# Tuning a minibinder against the sakacin A production response regulator

The target is a Streptococcus protein annotated as a sakacin A production response regulator, possibly just one domain of it.

Target sequence: MFENLKAYLTQQGFKYIKPEKAGSLAEEMIALKTLGQSARAEFTEIAKVLALKVSPFEMMRVSNWANQAQIARPHFWCYYKQPEDNQDDVGLAIRLYGNSANFGISVEVSFIERKKSKATLAKQHKVLDIPIAEPLYYFAQEKSESHRVSGTEAYRQMLRQKVADGQVRKVLVKYDIPISEGSDLVILTDQLAQGFDKLMPYYQATKL

Starting binder, 69 residues: QTEEEELWEFAEDAMSEEVQELVAEILAKNPSKAQELLEFLEFADHGHFSNKEVLADLRLILKDVEEEQ

Backbone model:
Amino acid sequence: MFENLKAYLTQQGFKYIKPEKAGSLAEEMIALKTLGQSARAEFTEIAKVLALKVSPFEMMRVSNWANQAQIARPHFWCYYKQPEDNQDDVGLAIRLYGNSANFGISVEVSFIERKKSKATLAKQHKVLDIPIAEPLYYFAQEKSESHRVSGTEAYRQMLRQKVADGQVRKVLVKYDIPISEGSDLVILTDQLAQGFDKLMPYYQATKL
Amino acid sequence: QTEEEELWEFAEDAMSEEVQELVAEILAKNPSKAQELLEFLEFADHGHFSNKEVLADLRLILKDVEEEQ
Repeated sequence: MFENLKAYLTQQGFKYIKPEKAGSLAEEMIALKTLGQSARAEFTEIAKVLALKVSPFEMMRVSNWANQAQIARPHFWCYYKQPEDNQDDVGLAIRLYGNSANFGISVEVSFIERKKSKATLAKQHKVLDIPIAEPLYYFAQEKSESHRVSGTEAYRQMLRQKVADGQVRKVLVKYDIPISEGSDLVILTDQLAQGFDKLMPYYQATKL
Repeated sequence: QTEEEELWEFAEDAMSEEVQELVAEILAKNPSKAQELLEFLEFADHGHFSNKEVLADLRLILKDVEEEQ
């Protein structure tokens, strides 16, 4: 049903103040925290059920609903690694995307930036060695921001050139699974597991 | 490797010059914030925060630091 995830997507940059310090905003702060925690619990349930379907990948901890600045932003994610993967290796992840009208969970081939080594970016770039077709797409970082690039052979070659000349730093491969009124936990996690299958060649390329 | 050295290694590699300038400003006012800033930047990177989102959140951290003085 995922109604809390849908509702949480409207929380764009809302500062959380502890209710005991919020004065007249105390009730709003209680509601914000409750929504954030409920949304995170919904995402965590998705991640846990998915983990049962994608063995031997193991899920890592789901992201917190608010950041260190106590700002609620609709950014949930969960990384998955095989037991033999090192902390600096490329893995798979799921991520909340969209807005309250059109939202879902993306699957991506990605790495944990804080855990990376000097070899990690070169491994991640190997996703560009595998042919691509829509609806897969790239998520490419330029000037410290990432943006969607269509999953076409023309854009694959463009990104190879931009990586080579230093304009693009990291490139993810992603696949979106929309959440609709007909979605339930079983259907959604089956679709996410199929997303892992679709992305597997890109993940495997990072291991070579 | 110190917490501040680890922070700068990450920020210089992954963050815009504007972000790095705000990090420096926060540390100038409270050097003990290095670990908190590193954890924040890691969180933002994992979340694919836009540069605008990172800058906005750092400005709130800076404001909190200024009010502590």

The site spans target strands bearing W77, R95 and K170, loops bearing N67, R73 and H75, and a helix bearing E113 and R114. All structures and binding outcomes here are computed, not measured. Each design mutates the incumbent, the best binder so far.

## 1. E53->P, D64->S

In the E53->P, D64->S variant, predicted binding is far weaker than in the incumbent. These helix 4 acids form salt bridges, E53 with target R73 and D64 with target K15. Both charges disappear, and proline may distort the helix. The variant cannot be placed reliably, so its new contacts are unknown.

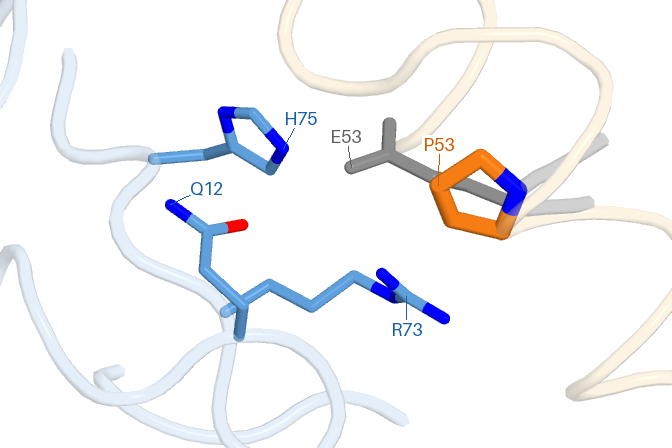
E53->P overlaid on the incumbent's pose near target R73 and H75, with the old side chain gray, the new one orange and target residues blue. Each close-up shows one of several predicted models, with close polar atoms joined by dashes; the text follows the consensus of the predictions, so the two can differ.

## 2. F10->V, F49->P, D57->T

F10->V, F49->P and D57->T are predicted to strongly disfavor binding. The binder gives up F10's ring against target E113, F49's ring against target R73 and H75, and D57's salt bridge to R73. Any of these losses could explain why no dependable complex emerges.

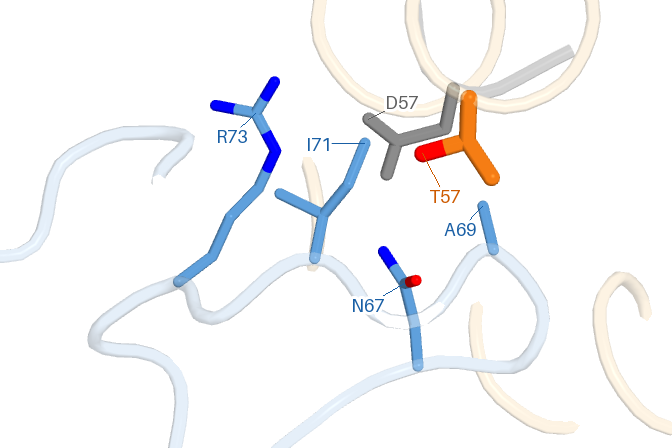
D57->T overlaid on the incumbent's pose near target N67, I71 and R73.

## 3. E6->W, L38->Q, E39->T, G47->Y

If E6->W, L38->Q, E39->T and G47->Y were made, binding would be expected to suffer badly. Binder E6 and L38 only graze target R114, while E39 rests against target Q68. G47 lies near target H75, W77 and R95, where tyrosine may not fit, though the variant's placement is uncertain.

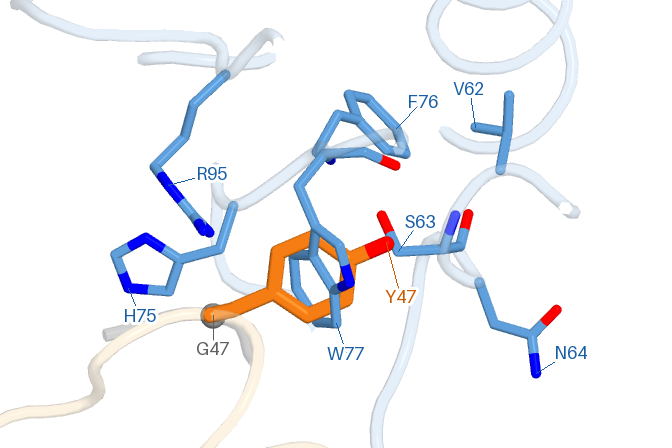
G47->Y overlaid on the incumbent's pose near target H75, W77 and R95.

## 4. H46->D, H48->D, F49->P, D57->V

It seems from modelling that H46->D, H48->D, F49->P and D57->V are very unfavorable together. Both binder histidines hydrogen-bond to target R95, H46 through the backbone. Removing F49's ring and D57's charge again takes partners from target R73. With no trustworthy pose, the effects cannot be separated.

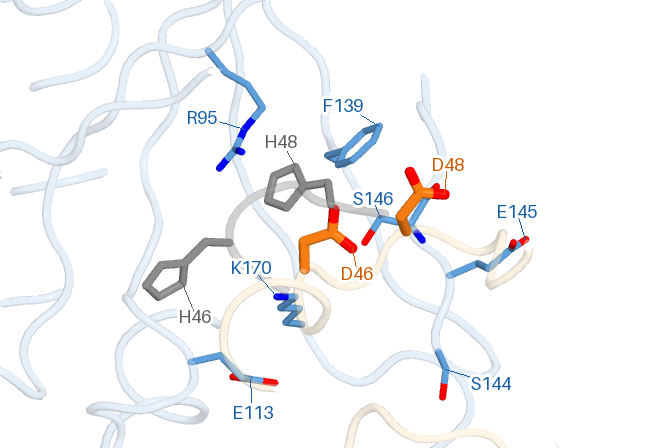
H46->D and H48->D overlaid on the incumbent's pose near target R95, E113 and F139.

## 5. E6->D, F43->L

With E6->D and F43->L, predicted binding is far weaker. Binder E6 is peripheral, whereas F43, in helix 3, nestles against target N64, A66, N67 and W77. Leucine is hydrophobic but lacks the broad, flat ring, making it the likelier reason the pose becomes uncertain.

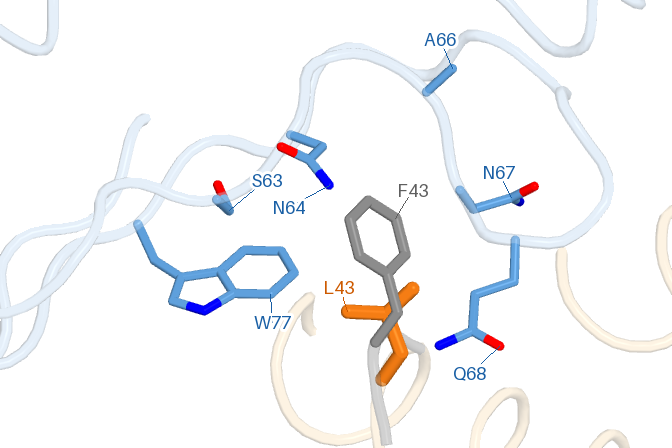
F43->L beside target N64, A66, N67 and W77.

## 6. M15->F, E42->D, G47->D, D57->L

M15->F, E42->D, G47->D and D57->L are predicted to disfavor binding. Binder M15 and G47 make only glancing contact, while shortening E42 may strain its salt bridge to target R114. Leucine cannot reproduce D57's bonds to target N67 and R73. No reliable structure tests these explanations.

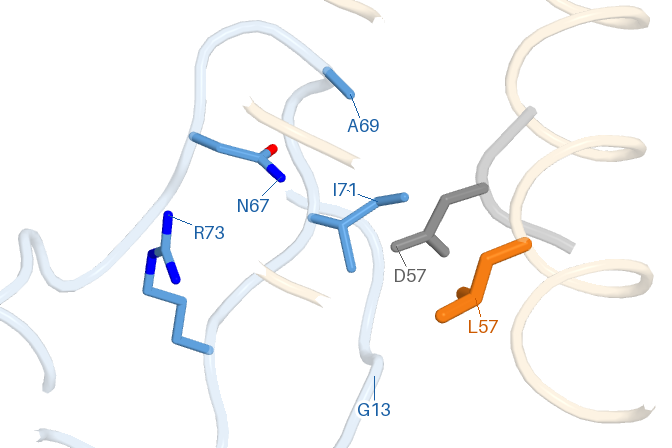
D57->L beside target N67, I71 and R73.

## 7. D13->W, F43->R, D45->H

If D13->W, F43->R and D45->H were made, predicted binding would be severely compromised. Binder D13 pairs with target K116 and R169, and D45 with target K170. Removing these acids while replacing F43's ring with a positive charge probably suits this basic surface poorly, and the pose becomes doubtful.

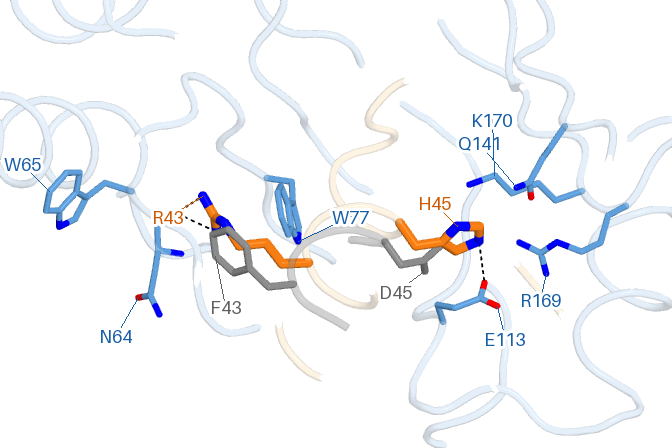
F43->R and D45->H beside target W77, R169 and K170.

## 8. F49->Y, A56->Q, L60->I

It seems that F49->Y, A56->Q and L60->I greatly favor predicted binding, and this design becomes the incumbent. Binder Y49 keeps a ring against target R73 and H75 and adds a hydrogen bond to target N67. Q56 hydrogen-bonds to R73, which alanine only brushed, and I60 preserves contact with target I71. Adding polar bonds while retaining packing plausibly explains the shared gain.

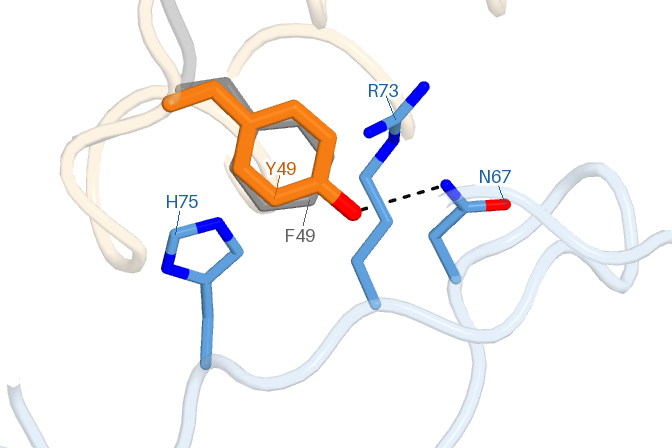
F49->Y beside target N67, R73 and H75.

## 9. M15->Y, H48->N

In the M15->Y, H48->N variant, predicted binding is stronger, so both mutations carry forward. Binder Y15 skims target K143 instead of S144. N48 stays against target F139 but loses histidine's contacts with R95. Elsewhere, binder D45 gains a backbone hydrogen bond to target K170, while D45 and H46 lose packing against target E113 and I112, respectively. These mixed changes do not clearly explain the improvement.

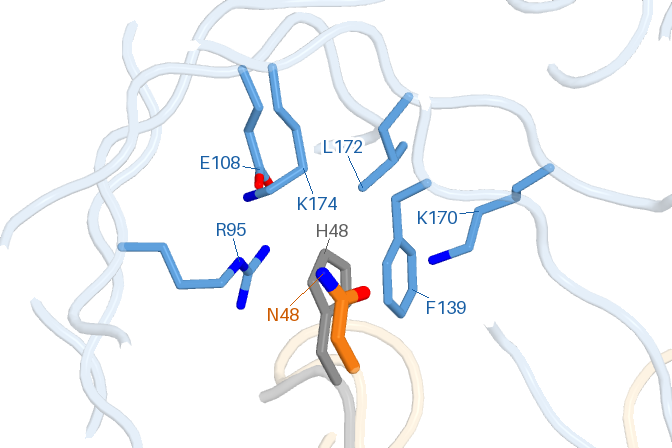
H48->N beside target R95, F139 and K170.

## 10. D45->Y, G47->A, Y49->E

D45->Y, G47->A and Y49->E are predicted to strongly disfavor binding, with no settled pose. Binder D45 now forms salt bridges with target K116, R169 and K170, which tyrosine cannot do. Alanine may crowd G47's spot, and glutamate lacks the ring that Y49 lays against target R73 and H75.

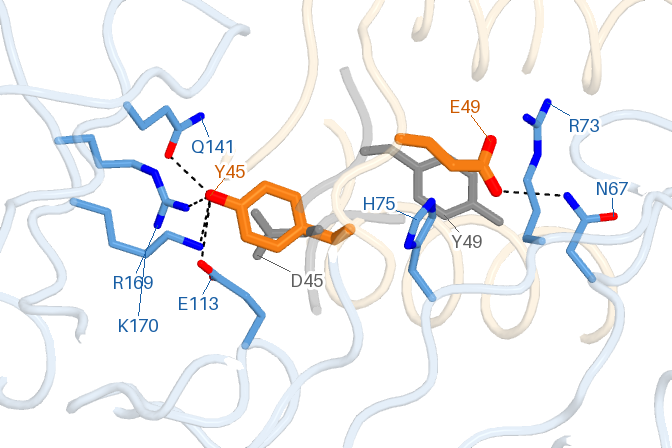
D45->Y and Y49->E beside target R73, H75, R169 and K170.

## 11. F10->E, E39->Q, E53->R

If F10->E, E39->Q and E53->R were made, binding would be expected to fall sharply. Binder F10 and E39 now have only marginal contacts, but E53 lies against target R73 and hydrogen-bonds to H75. Arginine there could repel R73, although the pose is too uncertain to tell.

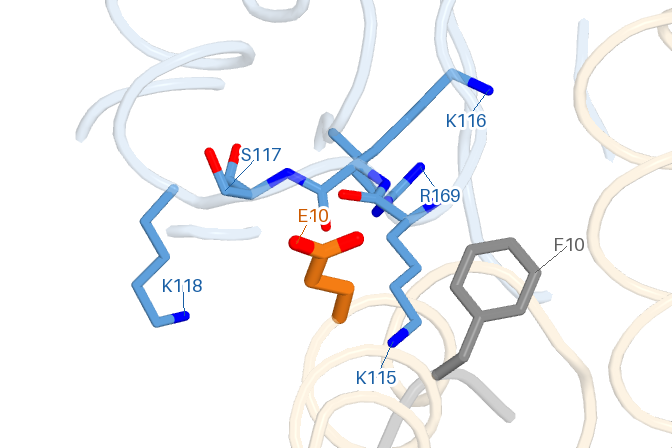
F10->E overlaid on the incumbent's pose near target K116 and R169.

## 12. F40->K, L41->I, Y49->E, N51->S

It seems that F40->K, L41->I, Y49->E and N51->S are very unfavorable to predicted binding, leaving no credible complex. Binder L41 has no steady target contact, and N51 meets target E145 through a backbone hydrogen bond. Losing the F40 and Y49 rings, both neighbors of target N67, is the more plausible cause.

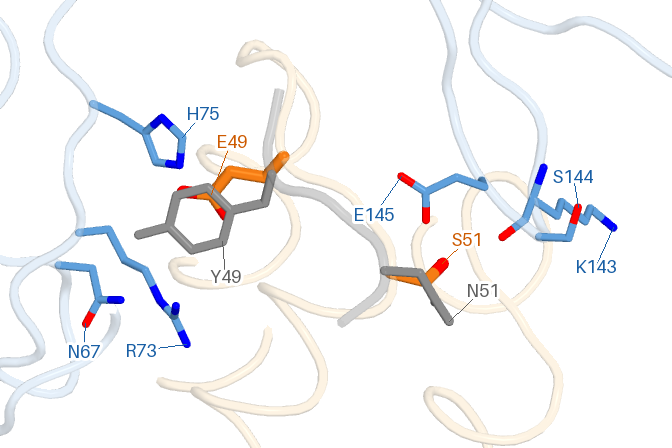
Y49->E and N51->S overlaid on the incumbent's pose near target N67, R73 and E145.

## 13. E42->W, F43->I, H46->V

With E42->W, F43->I and H46->V, predicted binding is far weaker and the pose unresolved. Tryptophan adds bulk beside target R114, and isoleucine removes F43's ring from target W77. Valine's side chain cannot replace H46's hydrogen bonds to target K116 and the E113 backbone.

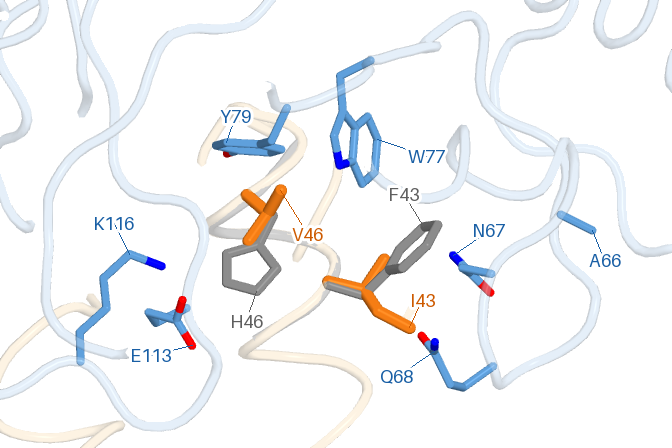
H46->V and F43->I overlaid on the incumbent's pose near target N67, W77 and E113.

## 14. E6->R, F10->L, H46->D, R59->E

E6->R, F10->L, H46->D and R59->E are predicted to favor binding, giving a new incumbent. Binder D46 loses histidine's bond to target K116 but keeps those to R95 and the E113 backbone. It adds a hydrogen bond to target Y79 and packs more broadly, reaching I112.

Binder L10, E42 and D45 gain contact with target E113, and F43 with S63. R6 gives up a salt bridge to target K115, and position 59 still has no steady contact. D46 may contribute, but it also appears in the much weaker design 4, so accompanying mutations matter.

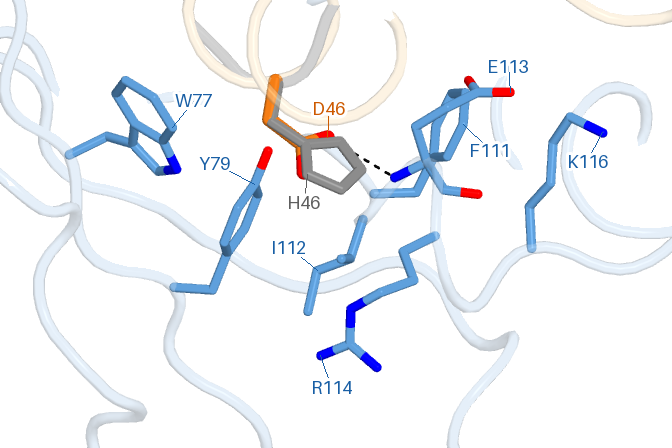
H46->D beside target W77, Y79, I112 and E113.

## 15. D46->Q, D57->T, D64->E

If D46->Q, D57->T and D64->E were made, predicted binding would be greatly compromised, with no reliable pose. Glutamine may be too long for D46's place beside target Y79. Threonine forfeits D57's salt bridge to target R73, while E64 at least retains the charge that pairs with target K15.

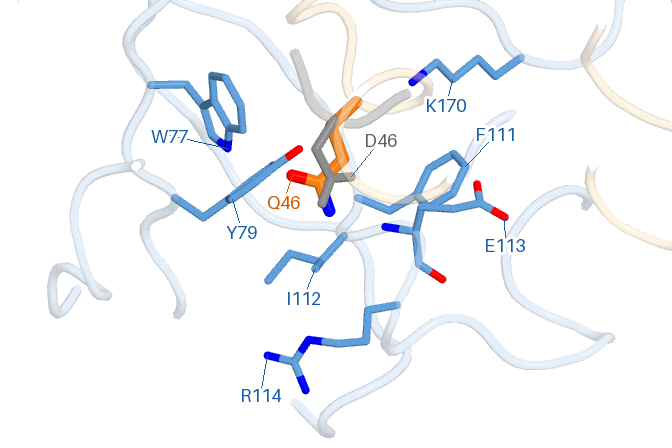
D46->Q overlaid on the incumbent's pose near target W77, Y79 and E113.

## 16. F40->R, D45->Y, D57->S

It seems that F40->R, D45->Y and D57->S are highly unfavorable to predicted binding. The binder loses a ring beside target N67 and the acids serving target R169, K170 and R73. Poorer charge matching may explain why it cannot be placed convincingly.

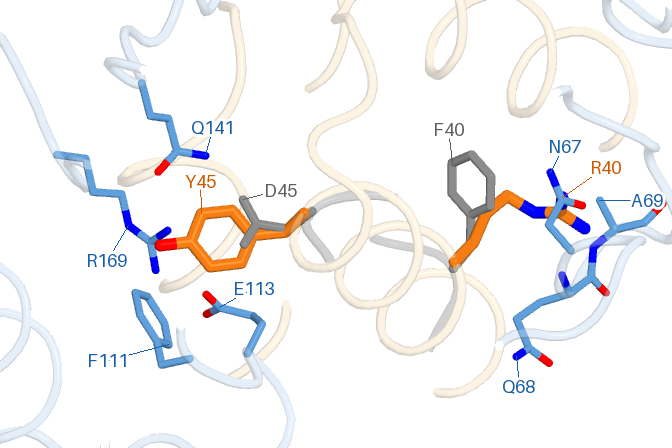
D45->Y and F40->R overlaid on the incumbent's pose near target N67, Q141 and R169.

## What this target wants

Design 14 is the best overall, with a confidently modelled interface and far stronger predicted binding than the start. It carries E6->R, F10->L, M15->Y, H46->D, H48->N, F49->Y, A56->Q, R59->E and L60->I.

Final binder: QTEEERLWELAEDAYSEEVQELVAEILAKNPSKAQELLEFLEFADDGNYSNKEVLQDLEIILKDVEEEQ

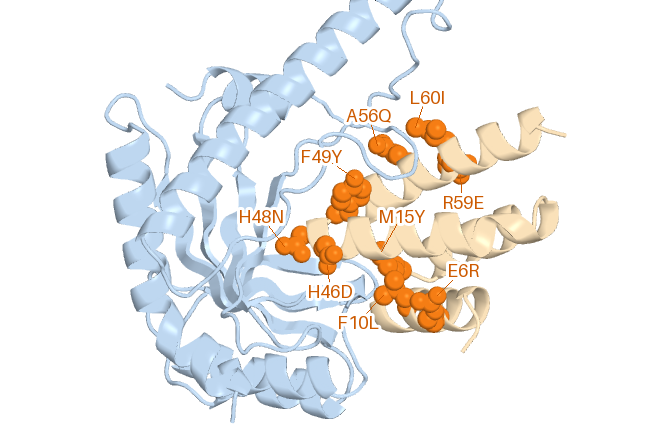
The final complex, with the target pale blue, the binder pale orange and mutated side chains as orange spheres.

Mutations always come in groups here, so single-position preferences are inferences. The predictions favor binder acids facing the target's basic residues: D45 at R169 and K170, E53 and D57 at R73, and D64 at K15. They favor aromatic rings too: binder F43 against target W77, F40 against N67, and Y49 against R73 and H75.

Around these anchors, they favor compact, polar D46 near target Y79, hydrogen-bonding Q56 at target R73, and hydrophobic I60 at target I71. They argue against neutralizing D45 or D57, losing the rings at 43 or 49, enlarging G47, or putting proline or arginine at 53.